The target is the ribosomal silencing factor RsfS from Desulfonatronospira.

Target sequence: MTQSRKKSPSPMEQKLHHLAGALHEKKATDLYALDVTVYCSAFEGLILATAQSERHARSLADHLLEVAHGQNWDYLGMEGYQQAGWILLDFNDILVHIFQEEHRSFYNLEGFWNRGLSIALDLPENDHA

Starting nanobody, numbered sequentially along the chain: QLQLVESGGGLVQPGGSLRLSCEASGFILGILVSGWYRQAPGKQRELVAFIIGDVITNYADSVKGRFTISRDNAKNTVYLQMNSLRPEDTAIYYCAALVRENRRLRRYWGKGTPVTVSS

All structures and outcomes here are computed predictions, not experimental measurements.

Does changing the binder's Arg100 to Lys, in the CDR3 loop, strengthen binding? No, the variant is predicted to be weaker, so the starting design remains the reference, the best design so far and the basis for the next trial. Lysine keeps the salt bridge to target Asp90, the hydrogen bonds to the backbone of target Ala42 and Asn92, and the contact with target Leu76. It no longer packs against Asn92, which suggests that arginine's broad, flat tip offers something beyond charge.

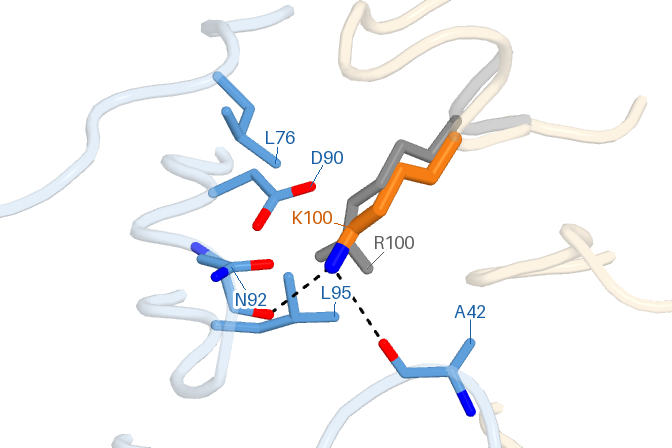
Arg100 to Lys beside target Ala42, Asp90 and Asn92, with the old side chain gray, the new one orange and the target's residues blue. Here and below, any dashes link polar atoms that lie close in one sampled model; the description keeps to bonds found in a majority of the models.

Take Asp54 to Tyr in the binder's CDR2, together with Arg100 to Trp: does binding drop? Yes, predicted binding drops sharply. The variant has no reliable placement on the target, so only the old contacts can guide us. Asp54 just grazes target Tyr39 and Arg115, whereas Arg100 makes a salt bridge that tryptophan cannot. That makes position 100 the likelier cause, though the trial does not separate the two.

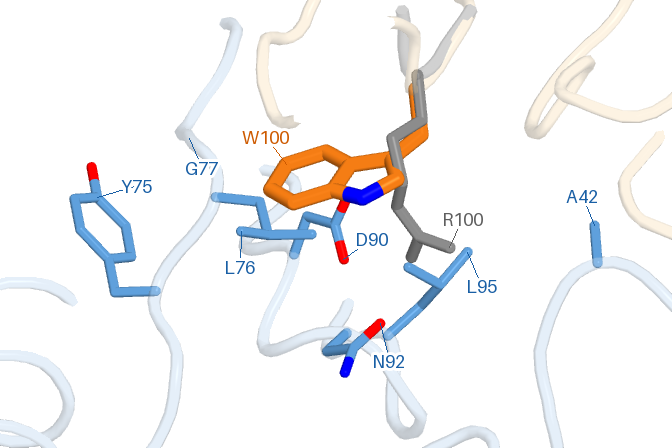
Arg100 to Trp, overlaid on the reference pose, near target Leu76, Asp90 and Asn92.

Where does a binder with Ile31 to Tyr in CDR1 and Tyr59 to Lys in CDR2 land relative to the reference? Above it in the predictions, so both mutations carry forward. Ile31 brushes target Ala42, and tyrosine extends that light touch to Cys40 and Phe43. Position 59 skims target Phe106 before and after. Elsewhere, binder Asn58 gains packing against Phe106, while binder Leu105 adds a backbone hydrogen bond with target Leu76 and contact with Glu79. The benefit may be indirect, and neither mutation can claim it alone.

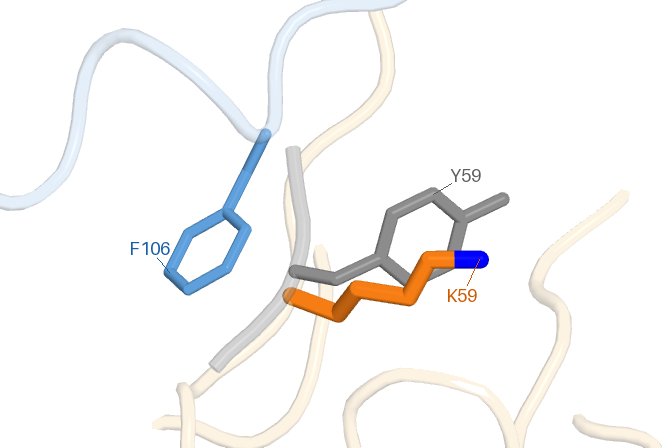
Tyr59 to Lys next to target Phe106.

Is the variant with Leu98 to Ala and Arg107 to Lys, both in CDR3, a stronger binder? No, it is predicted to bind about as well, and the reference stays. Leu98 rests against target Glu79 and Leu88, while alanine hardly reaches Leu88. Lys107 still lies against Glu79 but lacks arginine's salt bridge to it. Binder Leu105 picks up contact with Leu88, which may offset these losses.

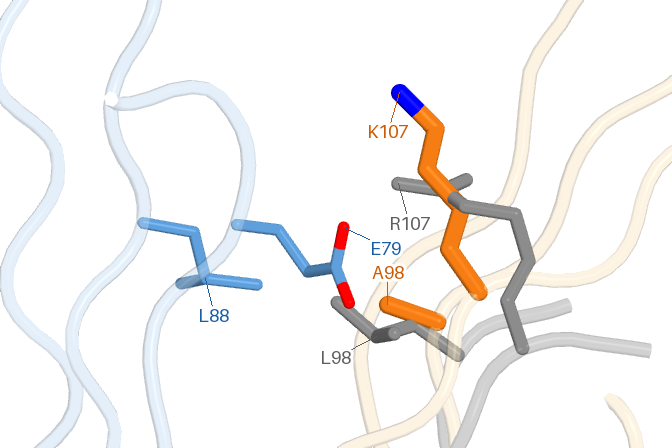
Leu98 to Ala and Arg107 to Lys with target Glu79 and Leu88.

With Leu98 to Arg and Arg104 to Phe in the binder's CDR3, does binding fall? Yes, it is predicted to fall steeply, and no dependable bound structure emerges. In the reference, Arg104 only brushes target Leu76. An arginine at 98 might seem to suit target Glu79, but it would also bring bulk and charge next to the nonpolar Leu88. Either mutation could be responsible.

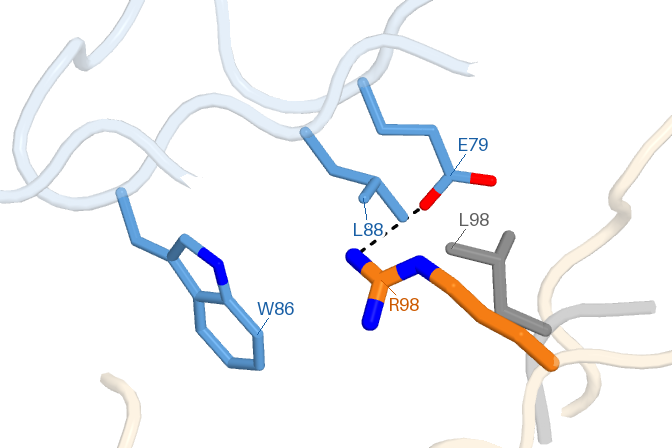
Leu98 to Arg among target Glu79, Trp86 and Leu88.

Where does Arg103 to Asn, alone in CDR3, leave the binder? Far below the reference in predicted binding, with no trustworthy pose. Arg103 forms a salt bridge with target Asp74 and lies against target Leu76. Asparagine is neutral and much shorter, so it probably replaces neither the charged tip nor the long stem.

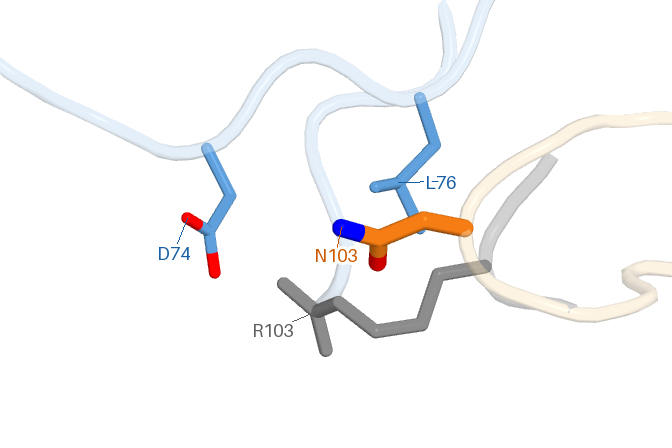
Arg103 to Asn, overlaid on the reference pose, with target Asp74 and Leu76.

Do Asn58 to Tyr in CDR2 and Arg107 to Asn in CDR3 make a stronger binder? No, the modelled binding is weaker. Asn58 sits against target Phe106 and Tyr107, whereas tyrosine meets target Phe99 and hydrogen bonds to the backbone of His103. Asn107 trades the salt bridge and packing with target Glu79 for a hydrogen bond, and binder Leu105 loses its contact with Glu79. Losing that salt bridge was tolerated earlier, which casts some suspicion on the tyrosine without settling the matter.

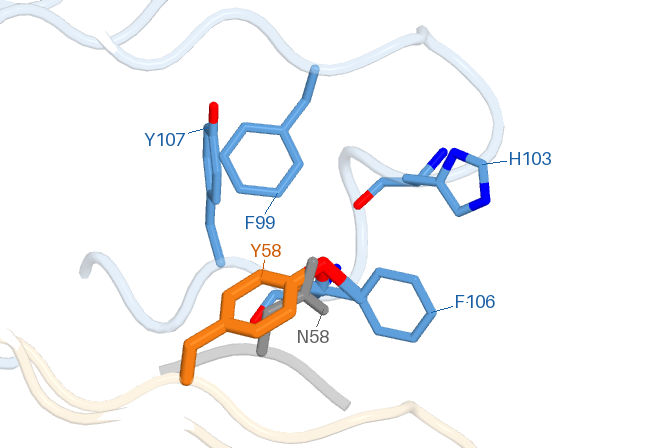
Asn58 to Tyr with target Phe99, His103, Phe106 and Tyr107.

Consider Ile52 to Ser and Val55 to Leu in the binder's CDR2: does binding drop? Yes, by a wide predicted margin, leaving the binding position uncertain. Ile52 packs against target Leu46 and His97, and Val55 against target Val36 and Tyr39. A small, polar serine would likely give up hydrophobic contact, while the larger leucine might crowd its neighbours.

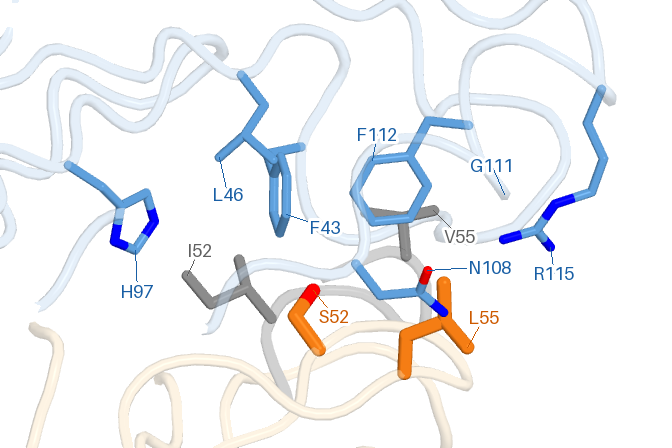
Ile52 to Ser and Val55 to Leu, overlaid on the reference pose, near target Leu46, His97 and Phe112.

How does a binder with Ile52 to Pro and Leu105 to Asn compare with the reference? It is computed to sit far below, and cannot be placed reliably. Leu105, in CDR3, lies across target Gly77, Met78, Glu79 and Asp90, and its backbone hydrogen bonds to that of Leu76. Asparagine is similar in size but polar, and may pack poorly there. Proline could also distort CDR2 where it meets target Leu46 and His97.

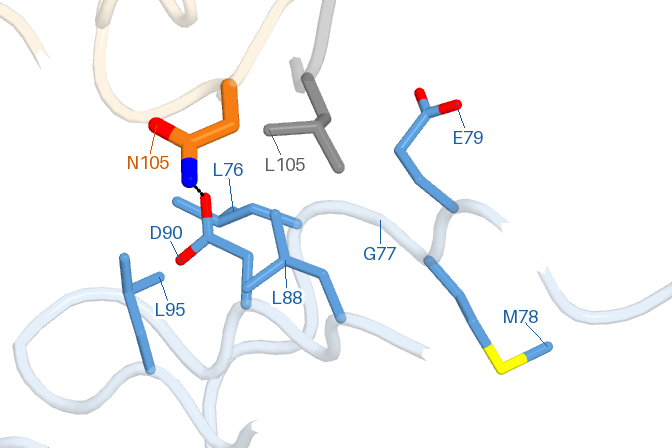
Leu105 to Asn beside target Leu76, Gly77, Met78, Glu79 and Asp90.

Is the binder stronger with Leu32 to Phe in CDR1 and Arg103 to Leu in CDR3? No, it is predicted to be much weaker, with no convincing complex. Leu32 nestles against target Phe43 and Leu95, where a rigid ring may not fit. Leucine at 103 cannot form the salt bridge to target Asp74, and since asparagine there was already very costly, the phenylalanine need not be to blame.

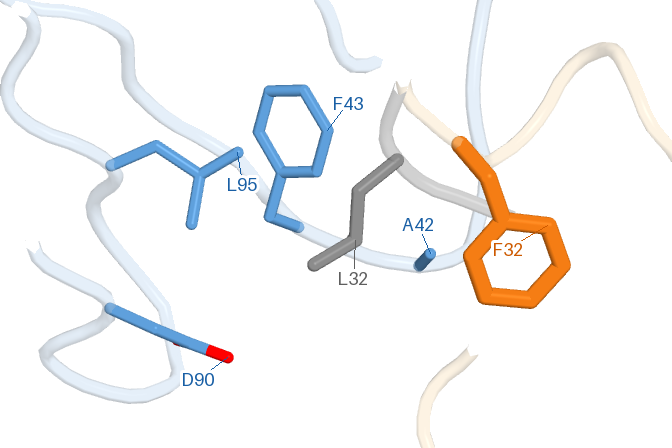
Leu32 to Phe, overlaid on the reference pose, facing target Phe43 and Leu95.

Now take the binder's Asn58 to Gly: does binding drop? No, predicted binding climbs, and this becomes the reference. Asparagine's packing against target Phe106 and Tyr107 gives way to faint contact with Tyr107, Asn108 and Leu109. But binder Leu47 and Phe50 now both press against Tyr107, and Phe50 also reaches Leu109. Removing the side chain seems to let this stretch of the target settle onto the binder's hydrophobic residues, which would also fit the poorer showing of the variant with tyrosine here.

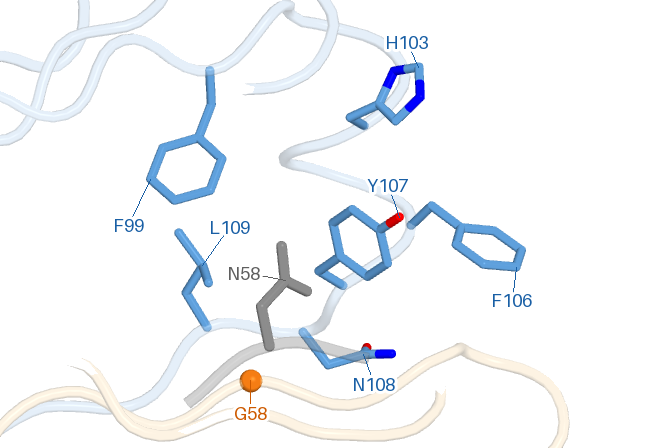
Asn58 to Gly near target Phe106, Tyr107, Asn108 and Leu109.

Where does the binder land with Arg100 to Pro? Far below the new reference in the predictions, with its placement unresolved. Proline has no charge for target Asp90 and no side-chain donors for the backbone of target Ala42 and Asn92, and it may bend CDR3 as well. Given that even lysine falls short, this site appears to need both arginine's shape and its charge.

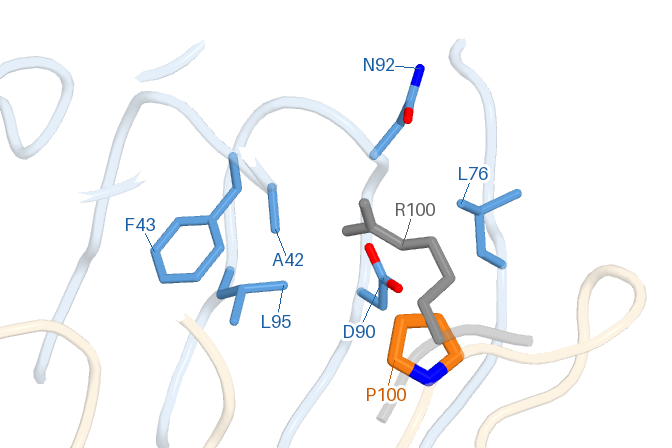
Arg100 to Pro, overlaid on the reference pose, with target Ala42, Asp90 and Asn92.

Does Leu32 to Val give a stronger binder? No, it is expected to bind far more weakly, and no clear pose is found. Valine is still hydrophobic, but it is shorter and branches closer to the backbone, so it may fail to reach target Phe43 and Leu95. With no second mutation involved, the loss traces to binder position 32 itself.

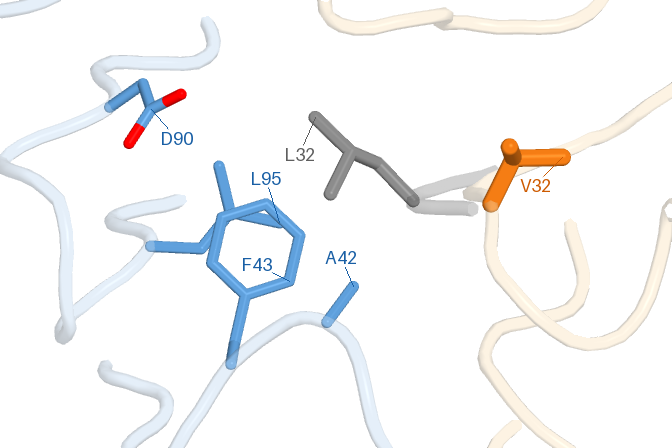
Leu32 to Val opposite target Phe43 and Leu95.

Does binding suffer when the binder's Arg103 changes to Tyr? Yes, it drops in the prediction, though less drastically than with asparagine. The salt bridge to target Asp74 disappears, and the ring only grazes Leu76. Farther away, binder Ile52 loses contact with target Trp86, and binder Asp61 loses its packing and backbone hydrogen bond with target Phe106, although binder Leu47 gains contact with Phe106. Every neutral replacement tried at 103 appears in a poorer design, suggesting that the charge pair matters.

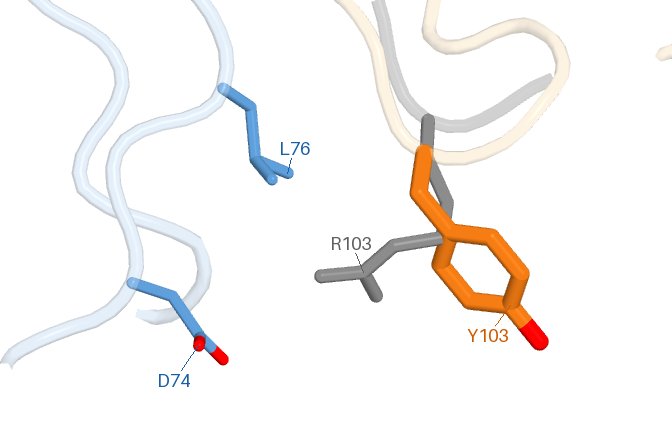
Arg103 to Tyr beside target Asp74 and Leu76.

Where do Leu32 to Lys and Ile52 to Ser put the binder relative to the reference? Far below it, as computed, and without a credible bound arrangement. Leu32 covers target Phe43 and Leu95, and Ile52 now meets target Leu46, Trp86 and His97. Both mutations offer polar groups to largely nonpolar surfaces, a plausible cause of the loss, though their shares are unknown.

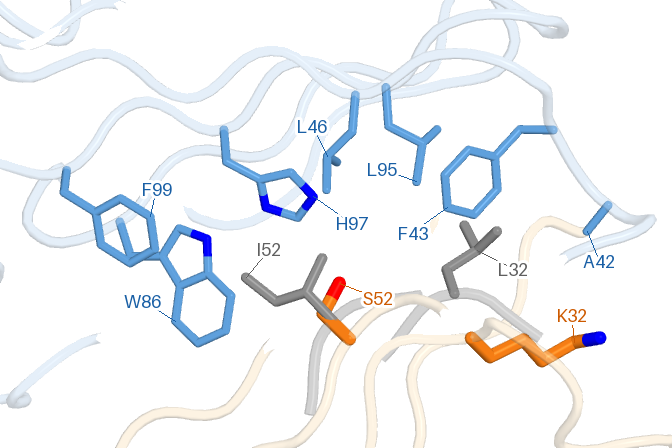
Leu32 to Lys and Ile52 to Ser, overlaid on the reference pose, with target Phe43, Leu46, Trp86, Leu95 and His97.

Is the variant with Leu29 to Ala in CDR1 and Asn102 to Asp in CDR3 a stronger binder? Yes, it is predicted to be stronger, and both mutations are kept. Leu29 has no consistent contact with the target, whereas the backbone of Ala29 hydrogen bonds to target Ser41. Binder Ile56 also gains packing against target Phe112. Position 102 makes no lasting contact in either form. A smaller side chain may help CDR1 settle, but the trial cannot assign the gain to one mutation.

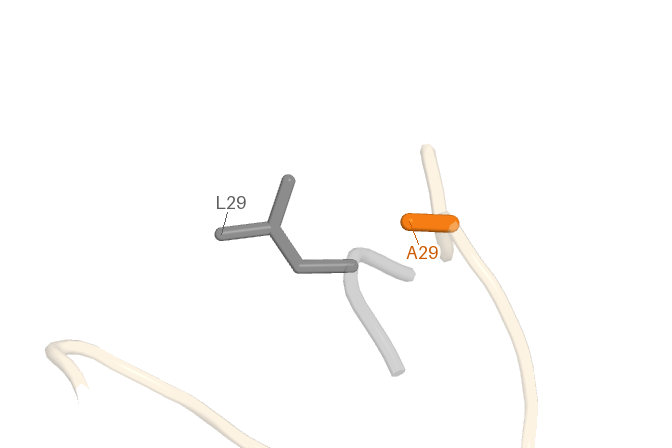
Leu29 to Ala, with no target residue close enough to be drawn.

That design is the best overall, with predicted binding far above the start and a confidently modelled interface. It carries Leu29 to Ala, Ile31 to Tyr, Asn58 to Gly, Tyr59 to Lys and Asn102 to Asp.

Final sequence: QLQLVESGGGLVQPGGSLRLSCEASGFIAGYLVSGWYRQAPGKQRELVAFIIGDVITGKADSVKGRFTISRDNAKNTVYLQMNSLRPEDTAIYYCAALVREDRRLRRYWGKGTPVTVSS

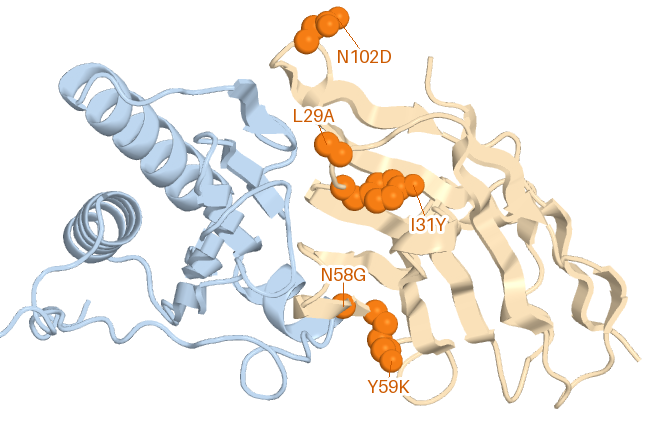
The whole final complex, with the target pale blue, the binder pale orange and the side chains that differ from the start as orange spheres.

So what does RsfS want from a binder? The predictions favor arginines at binder positions 100 and 103, paired with target Asp90 and Asp74, and a leucine at 32 against target Phe43 and Leu95. They also favor keeping the binder's hydrophobic Ile52 and Leu105, though that evidence comes from paired mutations. Binder Leu98 and Arg107 are more forgiving, at least of alanine and lysine together.

Along the target's stretch from Phe106 to Phe112, the predictions favor a close approach: glycine at binder position 58, hydrophobic packing from binder Leu47, Phe50 and Ile56, and backbone hydrogen bonds from binder Thr57, Lys59 and Asp61. They argue against replacing either key arginine or shortening Leu32 and, less directly, against polar residues at the hydrophobic contacts or bulk at 58. The predicted gains come from leaving the central side chains in place and adjusting the residues around them.